Biochemist: This site on pyridoxamine 5'-phosphate oxidase mixes greasy side chains with charged and polar ones, mostly on strands. How does a binder cover the former while satisfying the latter?

The target sequence is: MMKSELKEYFETVRGAGVLSTADSRGSVDAALYGRPHFMDDGTVAFIMQDRLSHENLQSNGKAVYLFKEDGPGHKGRRLYLEKKHEEKNTPRINELRRSSHGHNGGDADEKDRFLVFFSIEKVRPLVGD

The starting minibinder, 63 residues long, is: SRITFDAPDPELQRLLREALAEVERESKGSLSLEELAGFALLFAVDEARRRGITDKDITVRRR

Structural biologist: It begins by laying its second helix across the strands, with binder L41 and L42 against target V18, and binder E35 paired with target R78. Every structure and effect here is computed, with nothing measured in a lab.

Biochemist: What does V45I do?

Structural biologist: Binder V45, on that helix, rests against target L32. The change brings a large predicted gain, so this mutant becomes the incumbent, the design that further changes build on. I45 still meets L32, perhaps fitting better with its extra carbon. Elsewhere, binder E34 reaches target V28, and binder R62 hydrogen-bonds to target S27 and V28.

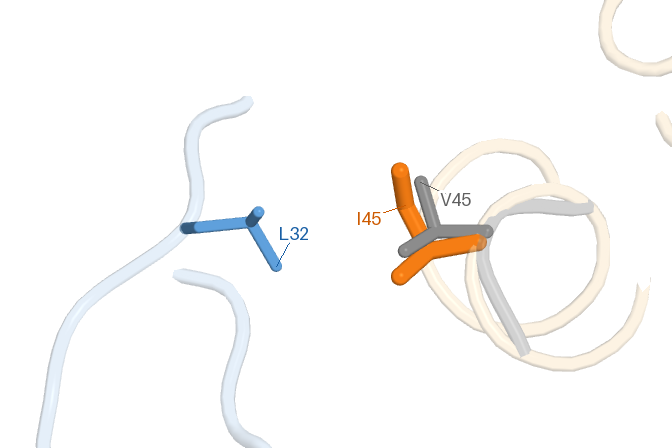
V45I beside target L32, with the old side chain gray, the new one orange and the target blue. In every panel, a dashed line is a polar contact in that particular model; some don't hold up in repeat predictions, and the text doesn't count them.

Biochemist: And E35D?

Structural biologist: Binder E35 forms a salt bridge with target R78 and a hydrogen bond to target Y80. Aspartate is expected to hurt badly. No reliable placement of the binder emerges. Since the charge is unchanged, lost reach is the likely cause.

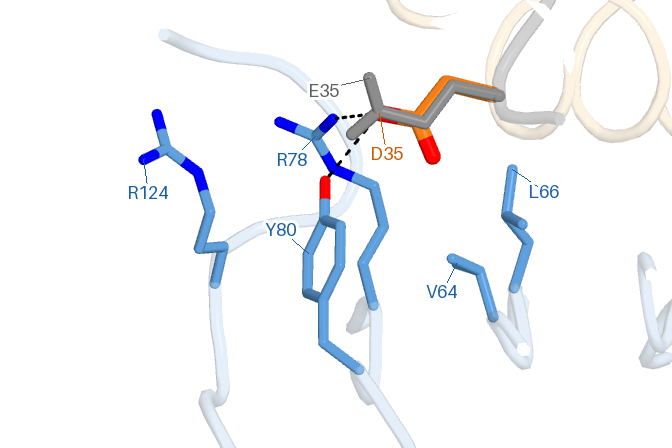
E35D with target R78 and Y80.

Biochemist: What about the same swap next door, E34D?

Structural biologist: Binder E34 lies against target A22 and V28 and has a backbone hydrogen bond with target S20. The predicted loss is large, and the binding mode becomes uncertain. A shorter chain may hold its charge too near those nonpolar residues while covering them less.

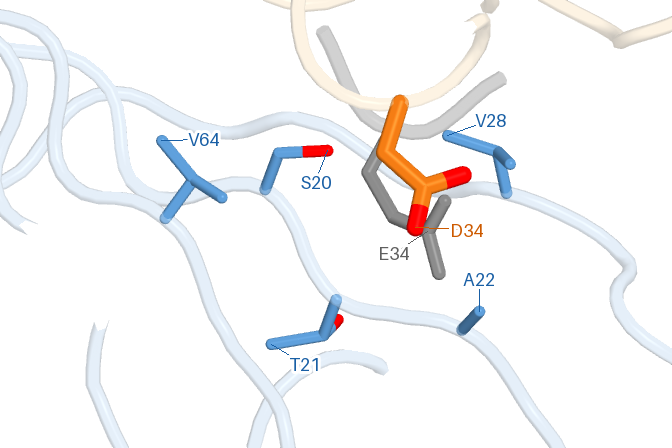
E34D near target S20, A22 and V28.

Biochemist: How does G38E fare?

Structural biologist: Binder G38 just grazes target V18, S20, A30 and L66. Glutamate is predicted to weaken binding sharply, with no dependable complex. The helix probably sits too close there to admit a long, charged side chain.

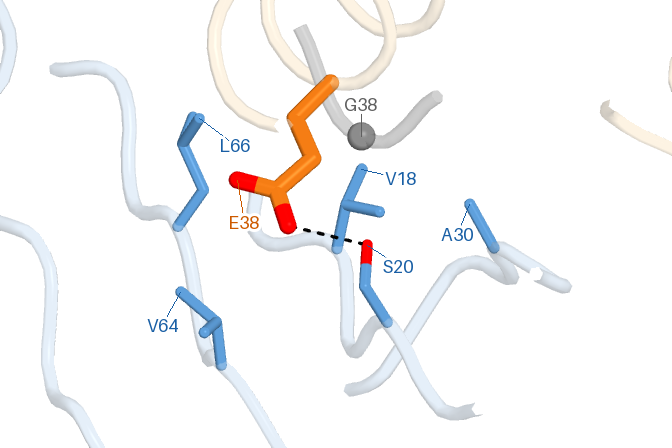
G38E among target V18, S20, A30 and L66.

Biochemist: What happens with E35V?

Structural biologist: This replaces the glutamate that engages target R78 and Y80, and it is expected to hurt greatly. The binder finds no convincing position. Like aspartate, valine is short, and it also lacks the carboxylate, which plausibly costs both polar links.

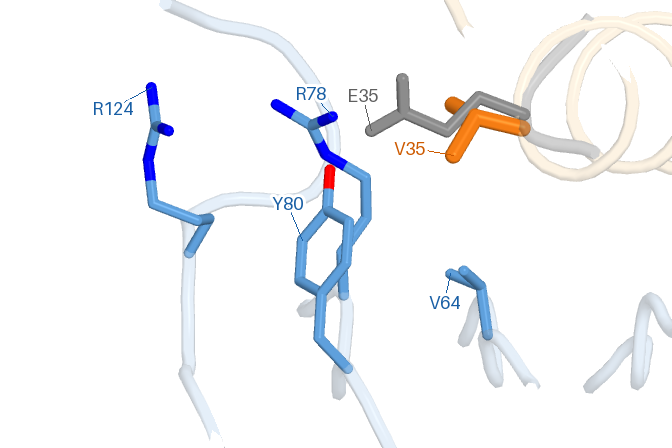
E35V beside target V64, R78 and Y80.

Biochemist: And F39W+L41V together?

Structural biologist: Binder F39 covers target L66, R78 and L126, while binder L41 covers target V18, A30 and A31. The pair gives a large predicted loss and no trustworthy arrangement. Tryptophan might crowd its neighbors or valine leave a gap, but their effects cannot be separated.

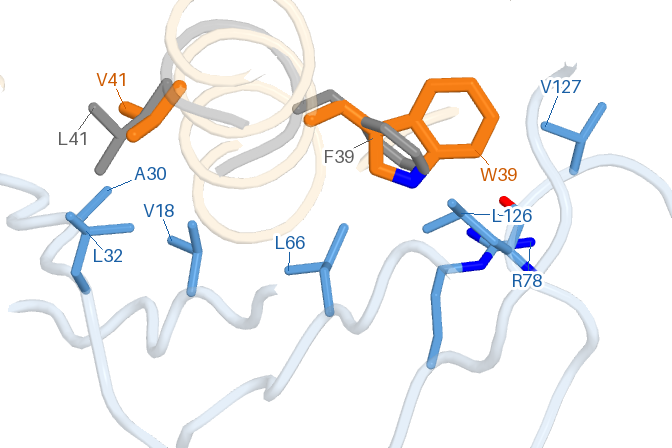
F39W+L41V with target V18, A30, L66, R78 and L126.

Biochemist: What about L42D+D46Q?

Structural biologist: Binder L42 nestles among target A16, V18, L66, K68 and L126, and binder D46 forms a salt bridge with that lysine. Binding is predicted to weaken greatly, and the new contacts are unresolved. Burying a carboxylate among greasy groups is probably costly, though losing the ion pair could contribute.

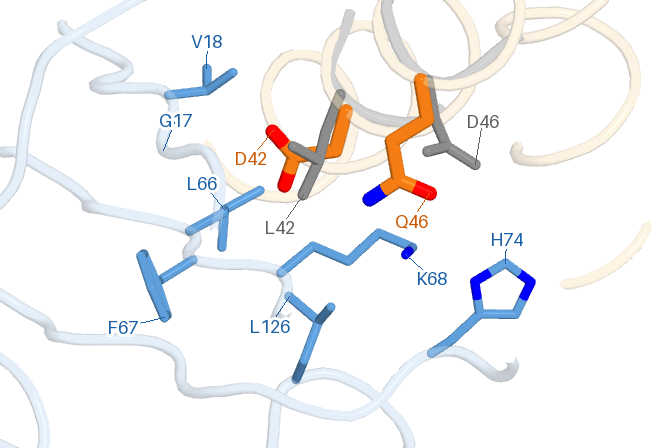
L42D+D46Q laid onto the earlier pose, with target V18, L66, K68 and L126.

Biochemist: How about F43T?

Structural biologist: Binder F43 leans on H74 in a target loop. Threonine is expected to hurt. It makes no lasting contact, probably being too short, and other interactions lapse, including binder L42 with target L126 and the packing of binder D46 against target K68.

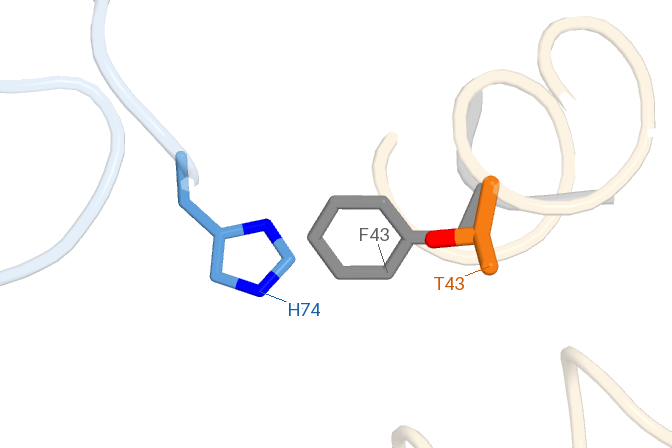
F43T beside target H74.

Biochemist: What comes of L41I+T59L?

Structural biologist: Binder L41 sits on target V18, A30 and A31, while T59, on the binder's second strand, brushes target D29 and L52. The result is a predicted loss. I41 keeps V18 and A30 but loses A31, and L59 has no stable partner. Branching near the backbone might suit position 41 poorly here, but either change could be responsible.

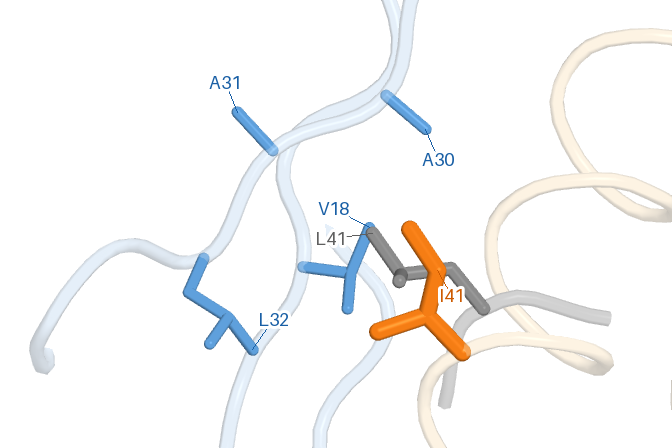
L41I with target V18, A30 and A31.

Biochemist: And E34H?

Structural biologist: The glutamate it replaces touches target S20, A22 and V28. Histidine is predicted to weaken binding. It keeps the backbone bond and meets target S20, T21 and V64, but leaves A22 and V28, while binder R62 loses its bonds to target S27 and V28. A rigid ring may follow this surface less well than a long, flexible chain.

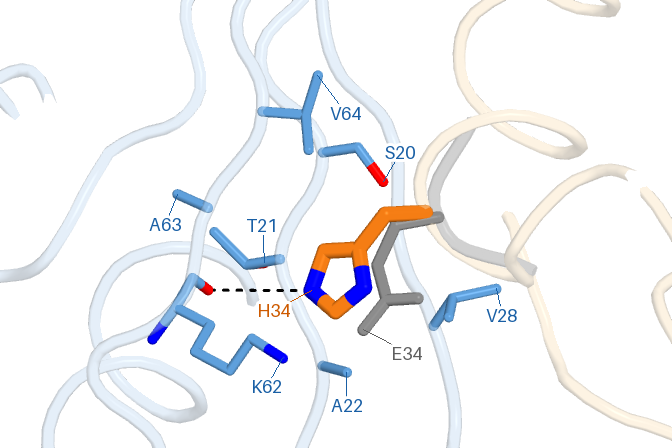
E34H among target S20, T21, A22, V28 and V64.

Biochemist: What does L33E+E35I+F39L+R61I do?

Structural biologist: Binder L33 and R61 skim target V28, binder E35 holds target R78 and Y80, and binder F39 covers target L66, R78 and L126. The combination is expected to hurt. I35 still touches R78 and Y80 but without polar bonds, and L39 loses R78. Binder E33 settles against V28, and I61 has no regular contact. The missing salt bridge is a plausible cause, though it is not isolated.

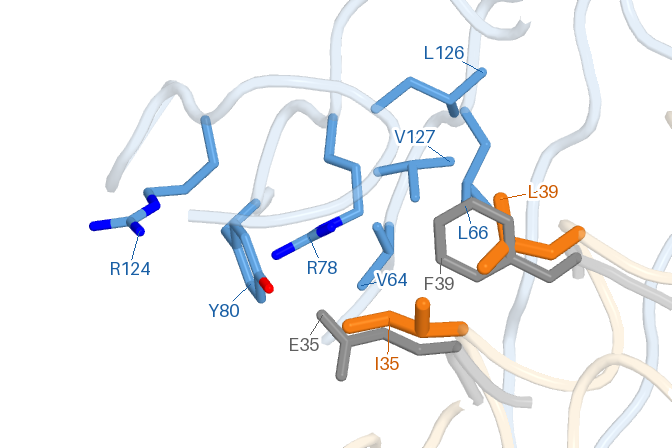
E35I+F39L with target L66, R78, Y80 and L126.

Biochemist: What about E34M+R61L?

Structural biologist: Binder E34 rests on target A22 and V28, and binder R61 lightly meets target S27 and V28. This mutant is predicted to strengthen binding and becomes the incumbent. M34 retains the glutamate's contacts and adds packing with target S20, T21, K62, A63 and V64, while L61 reaches target L32. The binder shifts, so its R2 and T4 replace R62 in bonding to the backbone of target V28. Methionine's flexible, uncharged length seems suited to this patch, but the changes came together.

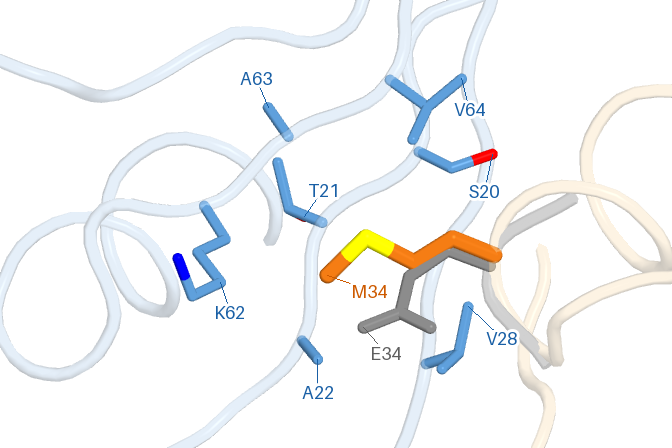
E34M among target S20, T21, A22, V28, K62, A63 and V64.

Biochemist: How does R2N+L61Y compare?

Structural biologist: Binder R2 hydrogen-bonds with target R25, S27 and V28, and binder L61 touches target L32. Predicted binding is about the same, so the incumbent stays. The binder moves again, N2 loses hold and Y61 makes only glancing contact, suggesting that those interactions are dispensable.

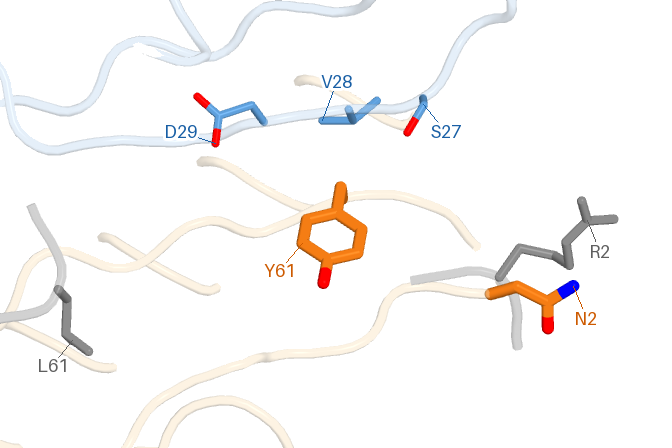
R2N+L61Y near target S27, V28 and D29, with the old binder laid onto the new pose.

Biochemist: And L61S alone?

Structural biologist: That removes the leucine against target L32. The prediction is essentially unchanged, and the incumbent remains. S61 only brushes target D29 and L52, and binder R2 and T4 lose their backbone bonds to target V28 as the pose shifts. By inference, M34 probably supplied the earlier gain.

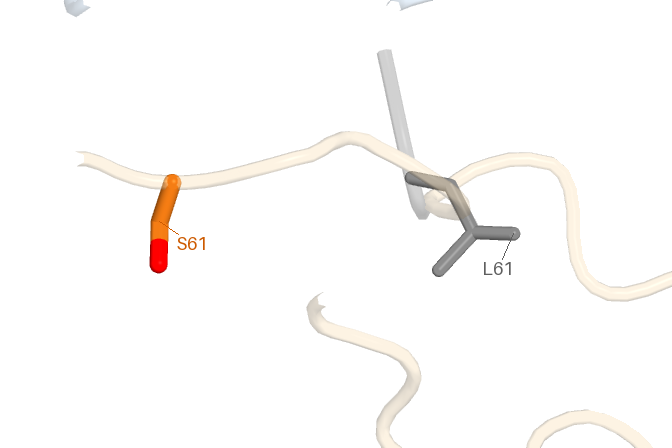
L61S, with the old binder laid onto the new pose.

Biochemist: What happens with D6E+E26D+F39Q+L41T?

Structural biologist: Binder D6 grazes target D29, and binder E26 has no consistent target partner. Binder F39 and L41 cover the patches around target L66 and V18, respectively. The set is expected to help and becomes the incumbent. Q39 hydrogen-bonds to the backbone of target L126, T41 keeps only target A30, and neither E6 nor D26 engages steadily. In the shifted pose, binder L42 gains target F67 and L126, and binder E35 gains target V64. The new bond and seating may outweigh the lost packing, but no single change can take credit.

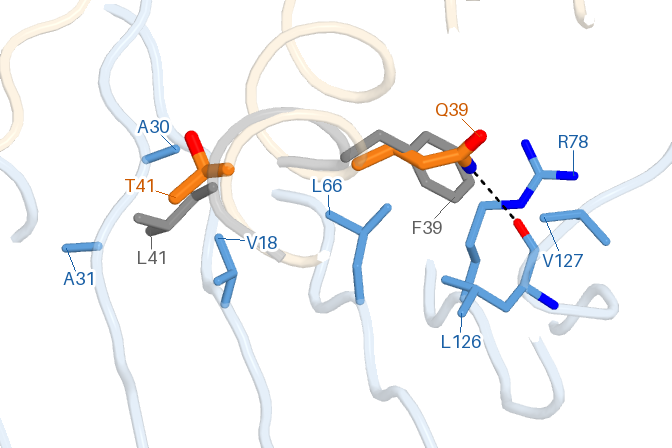
F39Q+L41T with target V18, A30, L66 and L126.

Biochemist: And L31E+A37F+G38I+I45V?

Structural biologist: Binder L31 skims target R78, and binder A37 skims target S20, V28 and A30. Binder G38 has a backbone hydrogen bond to S20, and binder I45 meets target L32. The predicted loss is large, with no credible docking. Bulk at 37 and 38 could push the helix away, and the mutant also undoes V45I.

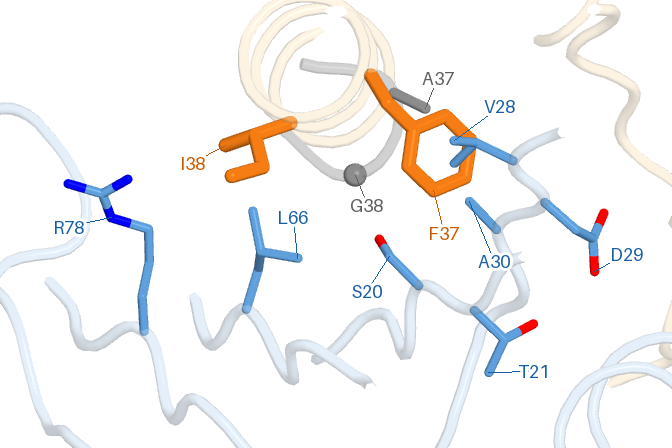
A37F+G38I near target S20, V28, A30 and L66.

Biochemist: What about T41I+F43N?

Structural biologist: Binder T41 touches target A30, and binder F43 lies against target H74 and L126. This is predicted to weaken binding severely, leaving the geometry uncertain. Losing the ring would fit the F43T result, though isoleucine at 41 may share the blame.

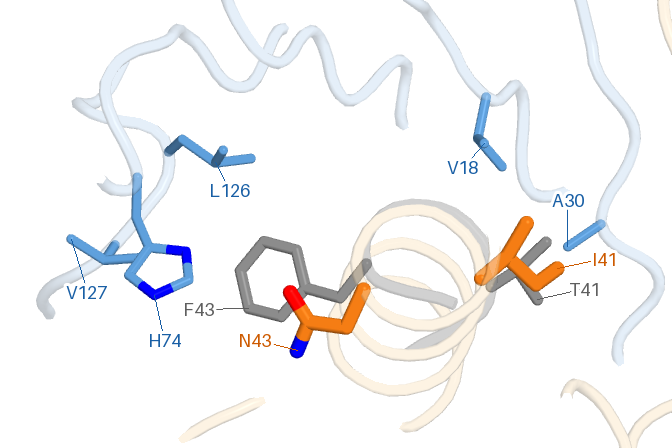
T41I+F43N with target A30, H74 and L126.

Biochemist: Which design comes out best overall?

Structural biologist: The incumbent, carrying D6E+E26D+E34M+F39Q+L41T+V45I+R61L, is a large predicted gain over the start, with a confidently modelled interface.

Its sequence is: SRITFEAPDPELQRLLREALAEVERDSKGSLSLMELAGQATLFAIDEARRRGITDKDITVLRR

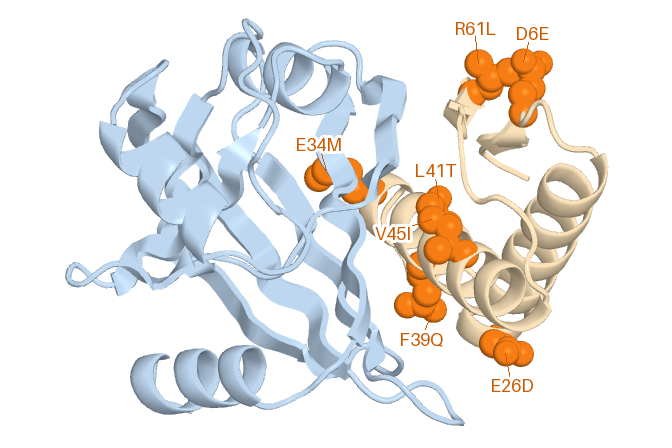
The final complex, with the target pale blue, the binder pale orange and side chains that differ from the start as orange spheres.

Biochemist: So what does this target want from a binder?

Structural biologist: The predictions favor a closely seated helix with nonpolar anchors: methionine at 34 spanning target A22 and V64, leucine at 42 against target V18 and L66, phenylalanine at 43 against target H74, and isoleucine at 45 against target L32. They also favor glutamate at 35 to reach target R78 and Y80, and glycine at 38 where space looks tight.

Glutamine at 39 and threonine at 41 are supported only in combination, and the bridge from binder D46 to target K68 is never isolated. Binder positions 2 and 61 appear tolerant. The predictions argue against shortening 34 or 35, adding bulk at 38, removing the ring at 43 and, probably, burying a charge at 42.